Fitting a minibinder to an ArsR family regulator

The surface covered on this target, an ArsR family transcriptional regulator from Pseudomonadota, centres on a helix that mixes greasy side chains with small polar ones. The end of another helix, short strands and loops form its rim. Nothing here is measured: the structures and the effects on binding are all computer predictions.

The target sequence: MAITTIMNEHERLSILHCLAAMNDYGTNNSIIQSVCAQFGNNMTMDKIGSHLHWLEEQGLLKLDNHESYTLAYLTQRGMDVEQGRATQPGVKRPGPR

The starting binder, 75 residues long: SEEEEVIEKIVEALINPNLDSLIAAAKFVNKDEKYIKLYMKLEAEFKKKGNKMTREELKKLARKILKEIEEEEKQ

Modelled complex:
Amino acid sequence: MAITTIMNEHERLSILHCLAAMNDYGTNNSIIQSVCAQFGNNMTMDKIGSHLHWLEEQGLLKLDNHESYTLAYLTQRGMDVEQGRATQPGVKRPGPR
Amino acid sequence: SEEEEVIEKIVEALINPNLDSLIAAAKFVNKDEKYIKLYMKLEAEFKKKGNKMTREELKKLARKILKEIEEEEKQ
């Protein structure tokens, strides 16, 4: 498995963890970038956008795109994957607590 | 005031970023487009200055940026 594939899987899980920590299970792309960076997942805004689009295609979150920012909210399946209750190829499985 | 509380949470998240400070900021920011724009613009200016602005300098800049955003919304 290529290093970039492993990085993508970690980054996607980090995004799901970020959204799961929010009161409404969602926030904007800039907050997502900042939270992920705190856990060592430094991503450009372009990379964030690519991951958000991919995660929406898998049904793990929904996007609300605006001119200068994007809002992302977890779906039920997104919450299940974040908690380890379901699996998604392309997303790292969450570790044991 | 509400605006001052939002500014305080944003500034704290920029000065001392961690999960708690970012969640606290997100709670206010996500509910109003003007605060999303404020967060993004203030973060950009802070980073441009090498993350070396004081809390009071950031609050002053935040008030200026918010006023500019509010003027844009009137149009």

The binder's second helix lays L19, L22, I23 and A26 across a largely hydrophobic patch, while its N30 hydrogen bonds to a target strand. Its third helix brings E33, I36, Y39, M40 and E43 to the area around target S30, S34 and Y69. Each variant is built on the current lead, initially this design, and every swap is in the binder.

What is the predicted consequence of Y39L for binding? Decline, and a steep one. The tyrosine rests against target S30 and I31 and hydrogen bonds to S34, whereas leucine keeps only the I31 contact. Shorter and without a polar group, it seems a poor match for this partly polar spot.

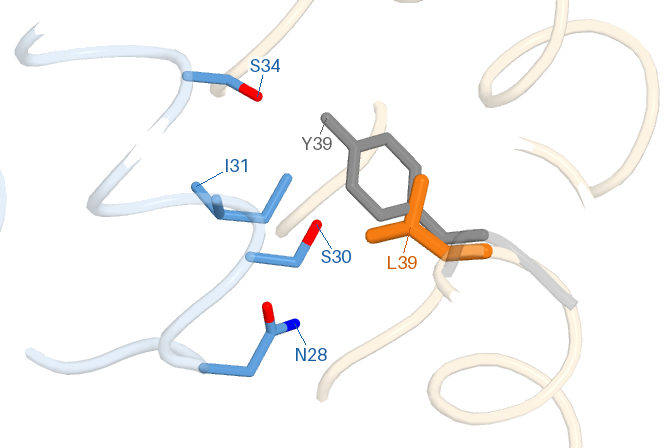
Y39L, with the old side chain in gray, the new one in orange and target N28, S30, I31 and S34 in blue. In every panel, a dashed line is a polar contact in that particular model; the text counts only contacts that most of the models share.

Where does P17Y+L19Q+I23L+I36Y stand against the current lead? Far behind in predicted binding. In the lead, loop residue P17 meets target Q38, L19 meets target F39, I23 covers target A21 and M22, and I36 lies against target N28 and Y69. The variant cannot be placed reliably, and no single swap can be blamed.

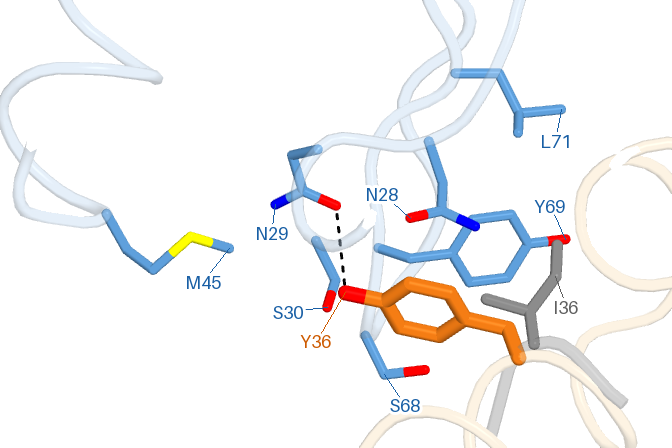
I36Y among target residues including N28, S30 and Y69.

How would we characterise N18S+I23V+A26I+M40E? As strongly unfavourable to modelled binding. It alters a loop residue that grazes target Q38, two residues over target M22, and the methionine against target S30 and Y69. No dependable binding arrangement emerges. Crowding at binder position 26 or the new charge at 40 could be responsible, but neither is tested alone.

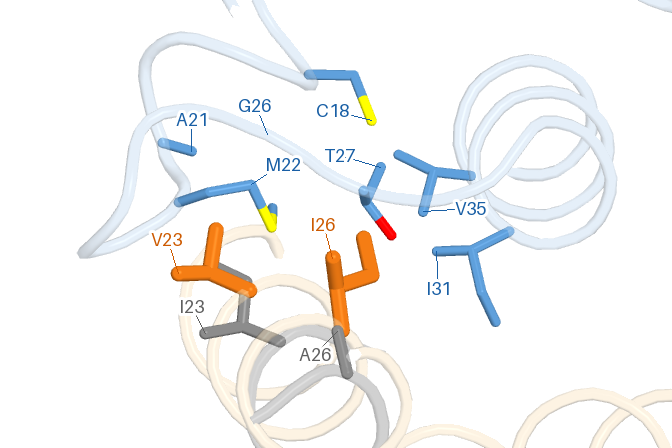
A26I and I23V near target A21, M22 and I31.

What is the likely effect of E43I? A predicted gain in binding, which makes this the current lead. The third-helix glutamate hydrogen bonds to target S30 and S34, which isoleucine only brushes, and binder N30 picks up a hydrogen bond to target N28. Partly burying a charge is costly, so the glutamate's bonds may not repay its loss of water.

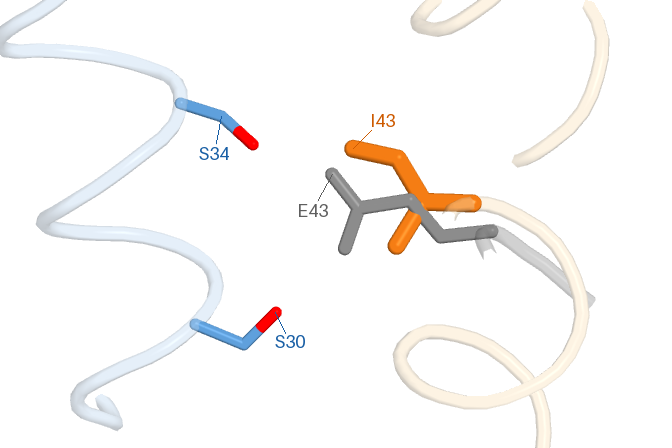
E43I beside target S30 and S34.

Is V29Y likely to make the binder stickier? No, it is predicted to be much less sticky. The second-helix valine skims target N28, while tyrosine settles on target I31. Binder N30 now bonds to target N28 through its backbone instead, and binder K31 gains a salt bridge to target D24 and contact with target L71. These added contacts do not explain the loss.

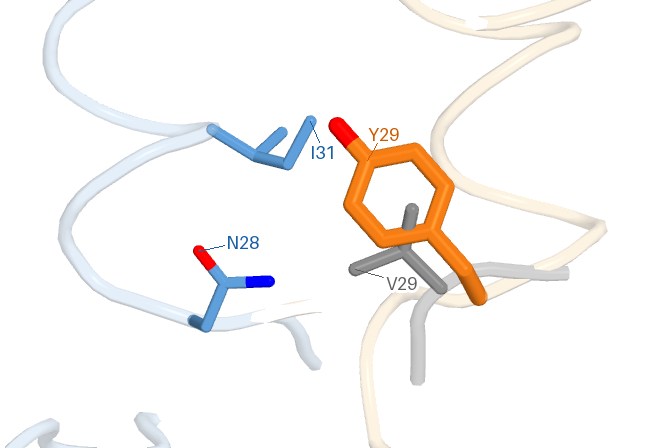
V29Y beside target N28 and I31.

What verdict sums up Y39I? Decline, with a large drop in predicted binding and no trustworthy placement on the target. Like leucine, isoleucine lacks the ring that covers target S30 and I31 and the hydroxyl that reaches S34. Greasiness alone appears insufficient here.

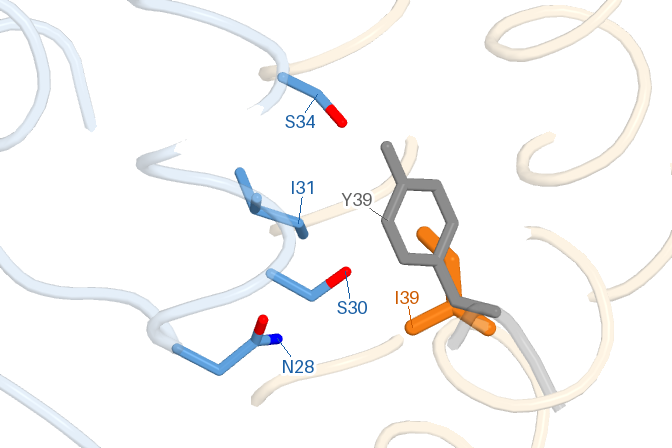
Y39I with target N28, S30, I31 and S34.

How does L22S compare with the current lead? Its computed binding falls far behind. The second-helix leucine sits against target S34 and V35, and with serine there the binder finds no clear position. A small polar side chain probably leaves that surface poorly covered.

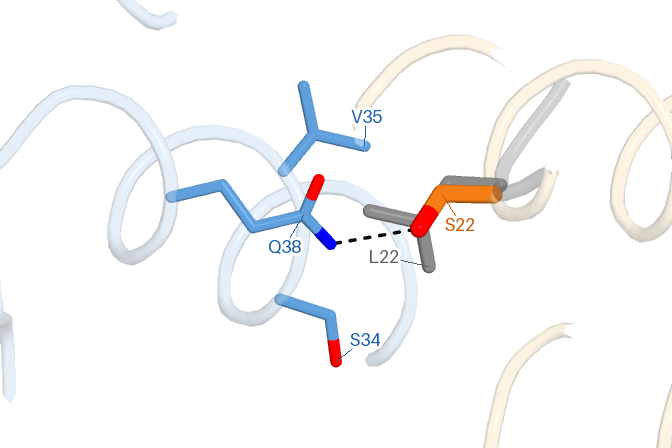
L22S facing target S34, V35 and Q38.

What kind of effect does S21T have? A neutral one, with predicted binding about the same. Neither serine nor threonine makes lasting contact with the target from this second-helix position, so the extra methyl group presumably has little to act on. The lead keeps its serine.

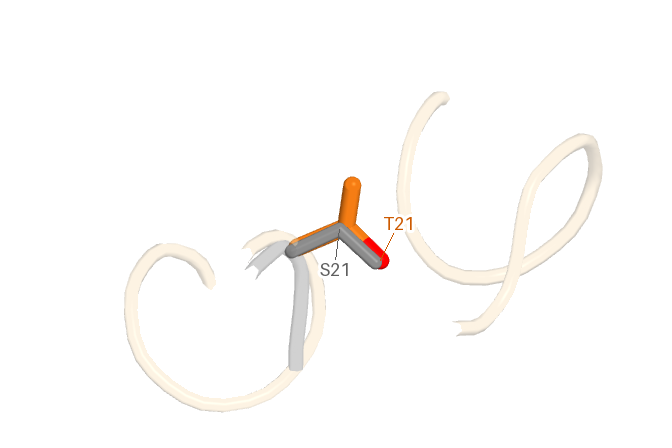
S21T, with no target residue near enough to be drawn.

What should we expect from P17Y+Y39L+M40N+I43Q? A large predicted loss in binding, with the complex left uncertain. The swaps replace the proline on target Q38 and three third-helix residues around target S30. Y39L is already damaging alone and may be enough, though the others could contribute.

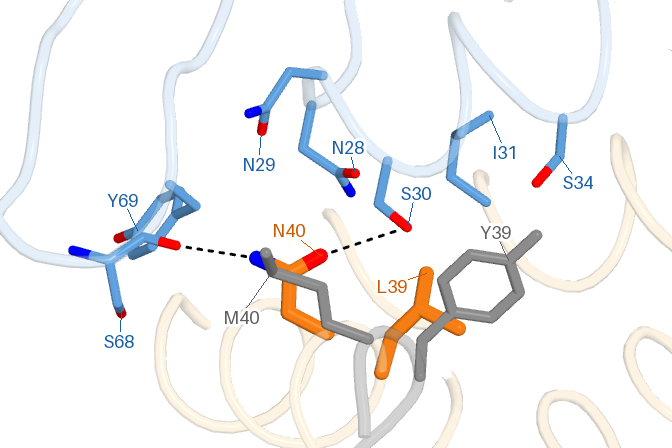
M40N and Y39L near target S30, I31, S34 and Y69.

Would L22F+A26M give a tighter grip? No, the modelled grip is far weaker. In the lead, leucine fits against target S34 and V35, and alanine against target M22 and I31. Both replacements are hydrophobic but bigger, so they may hold the second helix off the surface. Without a reliable structure, that remains an inference.

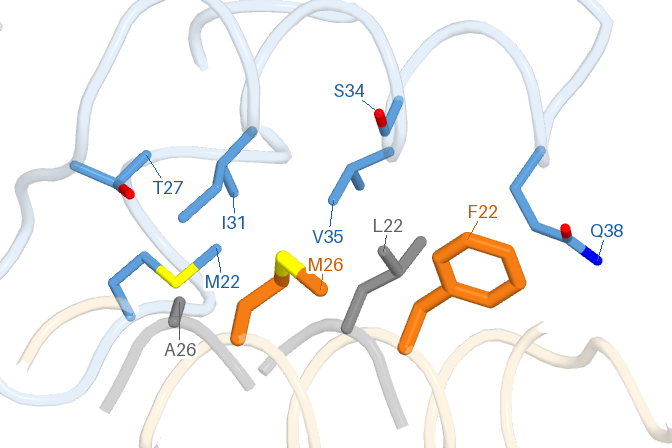
L22F and A26M against target M22, I31, S34 and V35.

What does I15V+I23V bring to predicted binding? Improvement, and both swaps join the current lead. Binder position 15, in the first helix, has no stable target contact before or after. At 23, valine touches target A21 and M22 just as isoleucine does. Each swap trims one carbon, but the contacts reveal neither why that helps nor which matters.

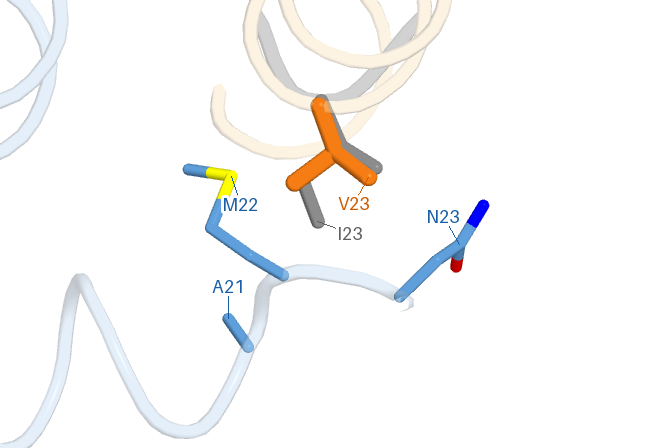
I23V beside target A21, M22 and N23.

Where does M40Y land relative to the current lead? Far behind in modelled binding. Methionine nestles against target S30 and Y69, whereas tyrosine only grazes target S30 and M45. Binder L19 gains contact with target A21, and binder P17 leaves target Q38. A rigid ring may be unable to follow the surface as the flexible methionine does.

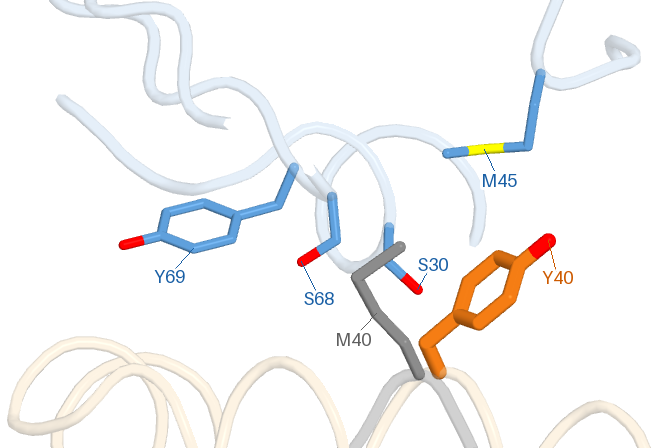
M40Y with target S30, M45, S68 and Y69.

How is the effect of P17R+Y39F best described? Very unfavourable to predicted binding, with no convincing placement. Phenylalanine keeps the ring but drops the hydroxyl that bonds to target S34, while arginine replaces the stiff loop proline at target Q38. Either change, or both, could be costly.

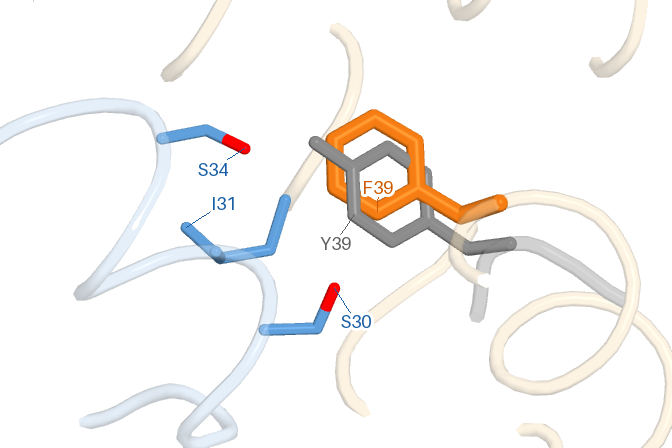
Y39F beside target S30, I31 and S34.

What is N18S+Y39N likely to do? Weaken binding greatly, by prediction. Serine in the loop keeps the same faint touch on target Q38, but asparagine at 39 only skims target S30 and I31 and loses the bond to S34. Binder P17 and N30 also lose their packing against target Q38 and T27, respectively. The missing ring looks the likelier cause.

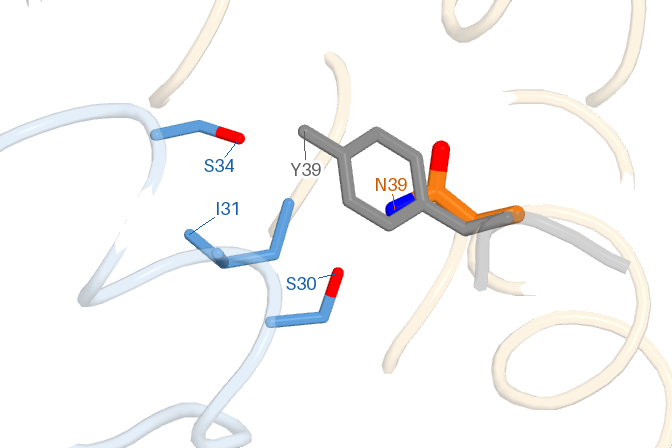
Y39N beside target S30, I31 and S34.

Is N18S+L19V+I36Q+Y39W likely to be stickier? Yes, predicted binding improves, and all four swaps pass into the current lead. Tryptophan stays on target I31 and hydrogen bonds to target S30, where tyrosine bonds to S34. Glutamine keeps isoleucine's contact with target Y69 and turns the packing on target N28 into a hydrogen bond.

Binder S18 still grazes target Q38, and V19 still covers target F39. Elsewhere, binder V29 settles onto target I31 and binder K47 bonds to target Q33, although binder P17 slips off target Q38. Side chains that both pack and hydrogen bond plausibly suit this mixed surface, but the credit belongs to the set.

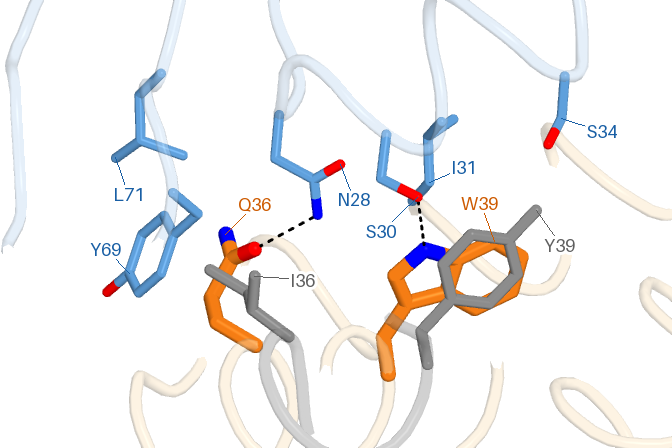
Y39W and I36Q among target N28, S30, I31, S34 and Y69.

What change in binding, is predicted for F28E+E33P+K47D+K48A? None, or nearly so, and the lead stays. Binder positions 28 and 48 have no persistent target contact either way. Proline loosens the contact with target Y69, and aspartate gives up the bond to target Q33. Binder V29 and N30 also let go of target I31 and T27, respectively. The contacts do not show why this costs so little.

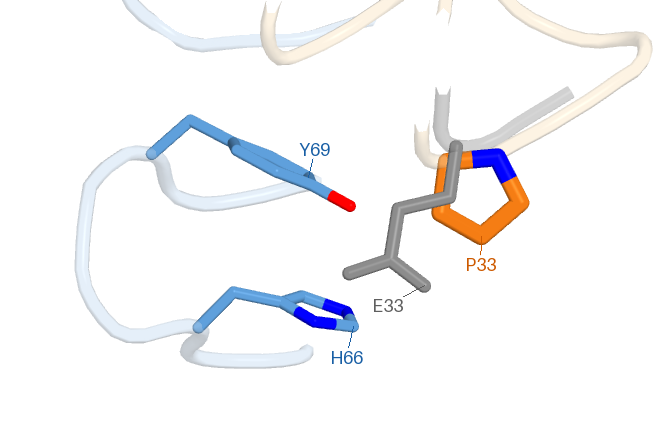
E33P near target H66 and Y69.

Where does L22Y+A26M+Q36F+W39V stand against the current lead? Far behind in expected binding, with no secure placement. It enlarges the residues facing target V35 and M22 and removes the groups that hydrogen bond to target N28 and S30. Crowding and lost polar contacts are both plausible causes.

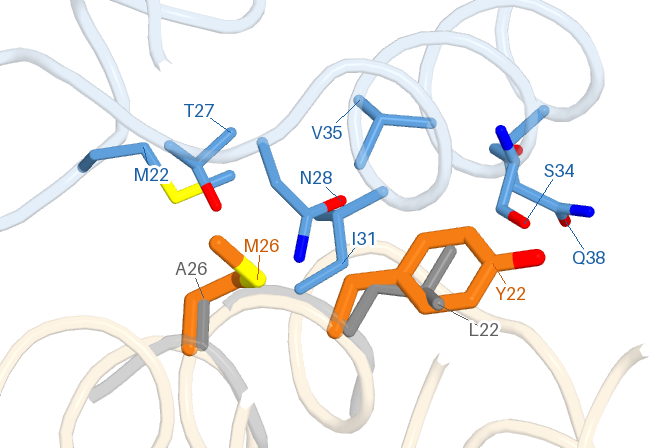
L22Y and A26M laid onto the earlier design's pose, near target M22, I31, S34 and V35.

How would we characterise L22K+A26I? As highly unfavourable to computed binding, and the docking is again uncertain. Lysine brings a charge to the spot where leucine covers target S34 and V35, and isoleucine adds branched bulk where alanine meets target M22 and I31. Either could disturb a close hydrophobic fit.

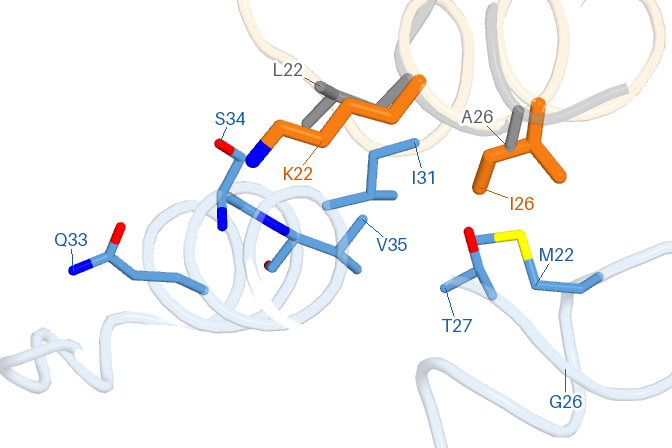
L22K and A26I laid onto the earlier design's pose, near target M22, I31, S34 and V35.

What is the likely effect of I43N? No real change in predicted binding, so isoleucine stays. Asparagine trades light contact with target S30 and S34 for a hydrogen bond to S30. Since these two uncharged residues fare alike, the earlier gain here may owe more to removing glutamate than to adding a greasy side chain.

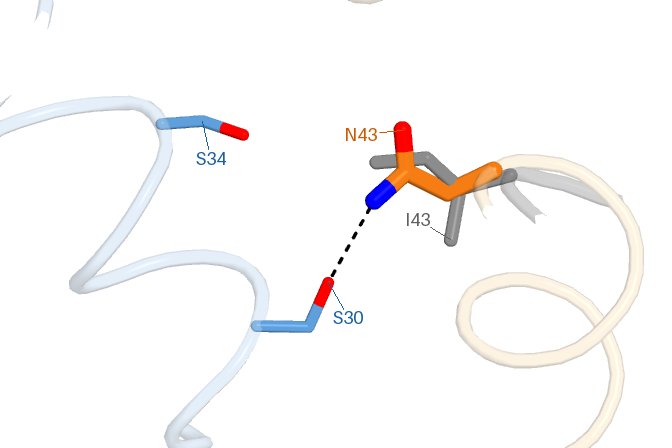
I43N beside target S30 and S34.

The best design overall carries I15V+N18S+L19V+I23V+I36Q+Y39W+E43I. Its interface is confidently modelled, and it is predicted to bind far better than the start.

Its sequence: SEEEEVIEKIVEALVNPSVDSLVAAAKFVNKDEKYQKLWMKLIAEFKKKGNKMTREELKKLARKILKEIEEEEKQ

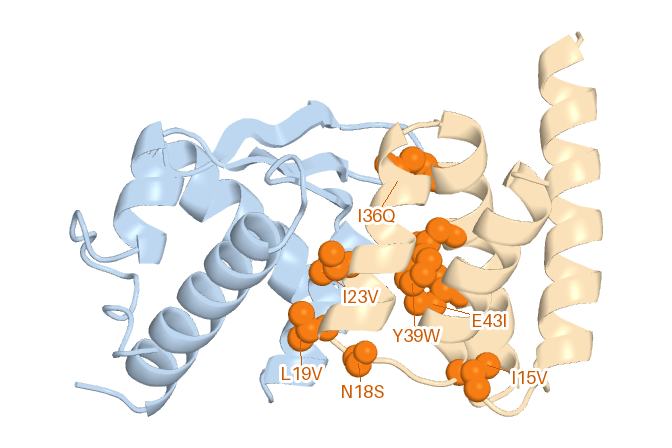
The whole final complex, with the target in pale blue, the binder in pale orange and side chains that differ from the start as orange spheres.

What does this target want from a binder? Along the second helix, the predictions favour compact hydrophobic residues: V19 on target F39, L22 on target S34 and V35, V23 on target M22, and A26 and V29 over target I31. Binder N30 adds hydrogen bonds to target T27 and the backbone of G26. Serine at 22 and tyrosine at 29 are each costly, and every variant that enlarges A26 fares badly, though always alongside other swaps.

On the third helix, the predictions favour a large aromatic that can hydrogen bond at position 39, flexible methionine at 40 and an uncharged residue, isoleucine or asparagine, at 43. The best combination pairs binder W39, on target S30 and I31, with binder Q36, on target N28 and Y69. Here the choices to avoid are smaller, non-aromatic side chains at 39, tyrosine at 40 and glutamate at 43.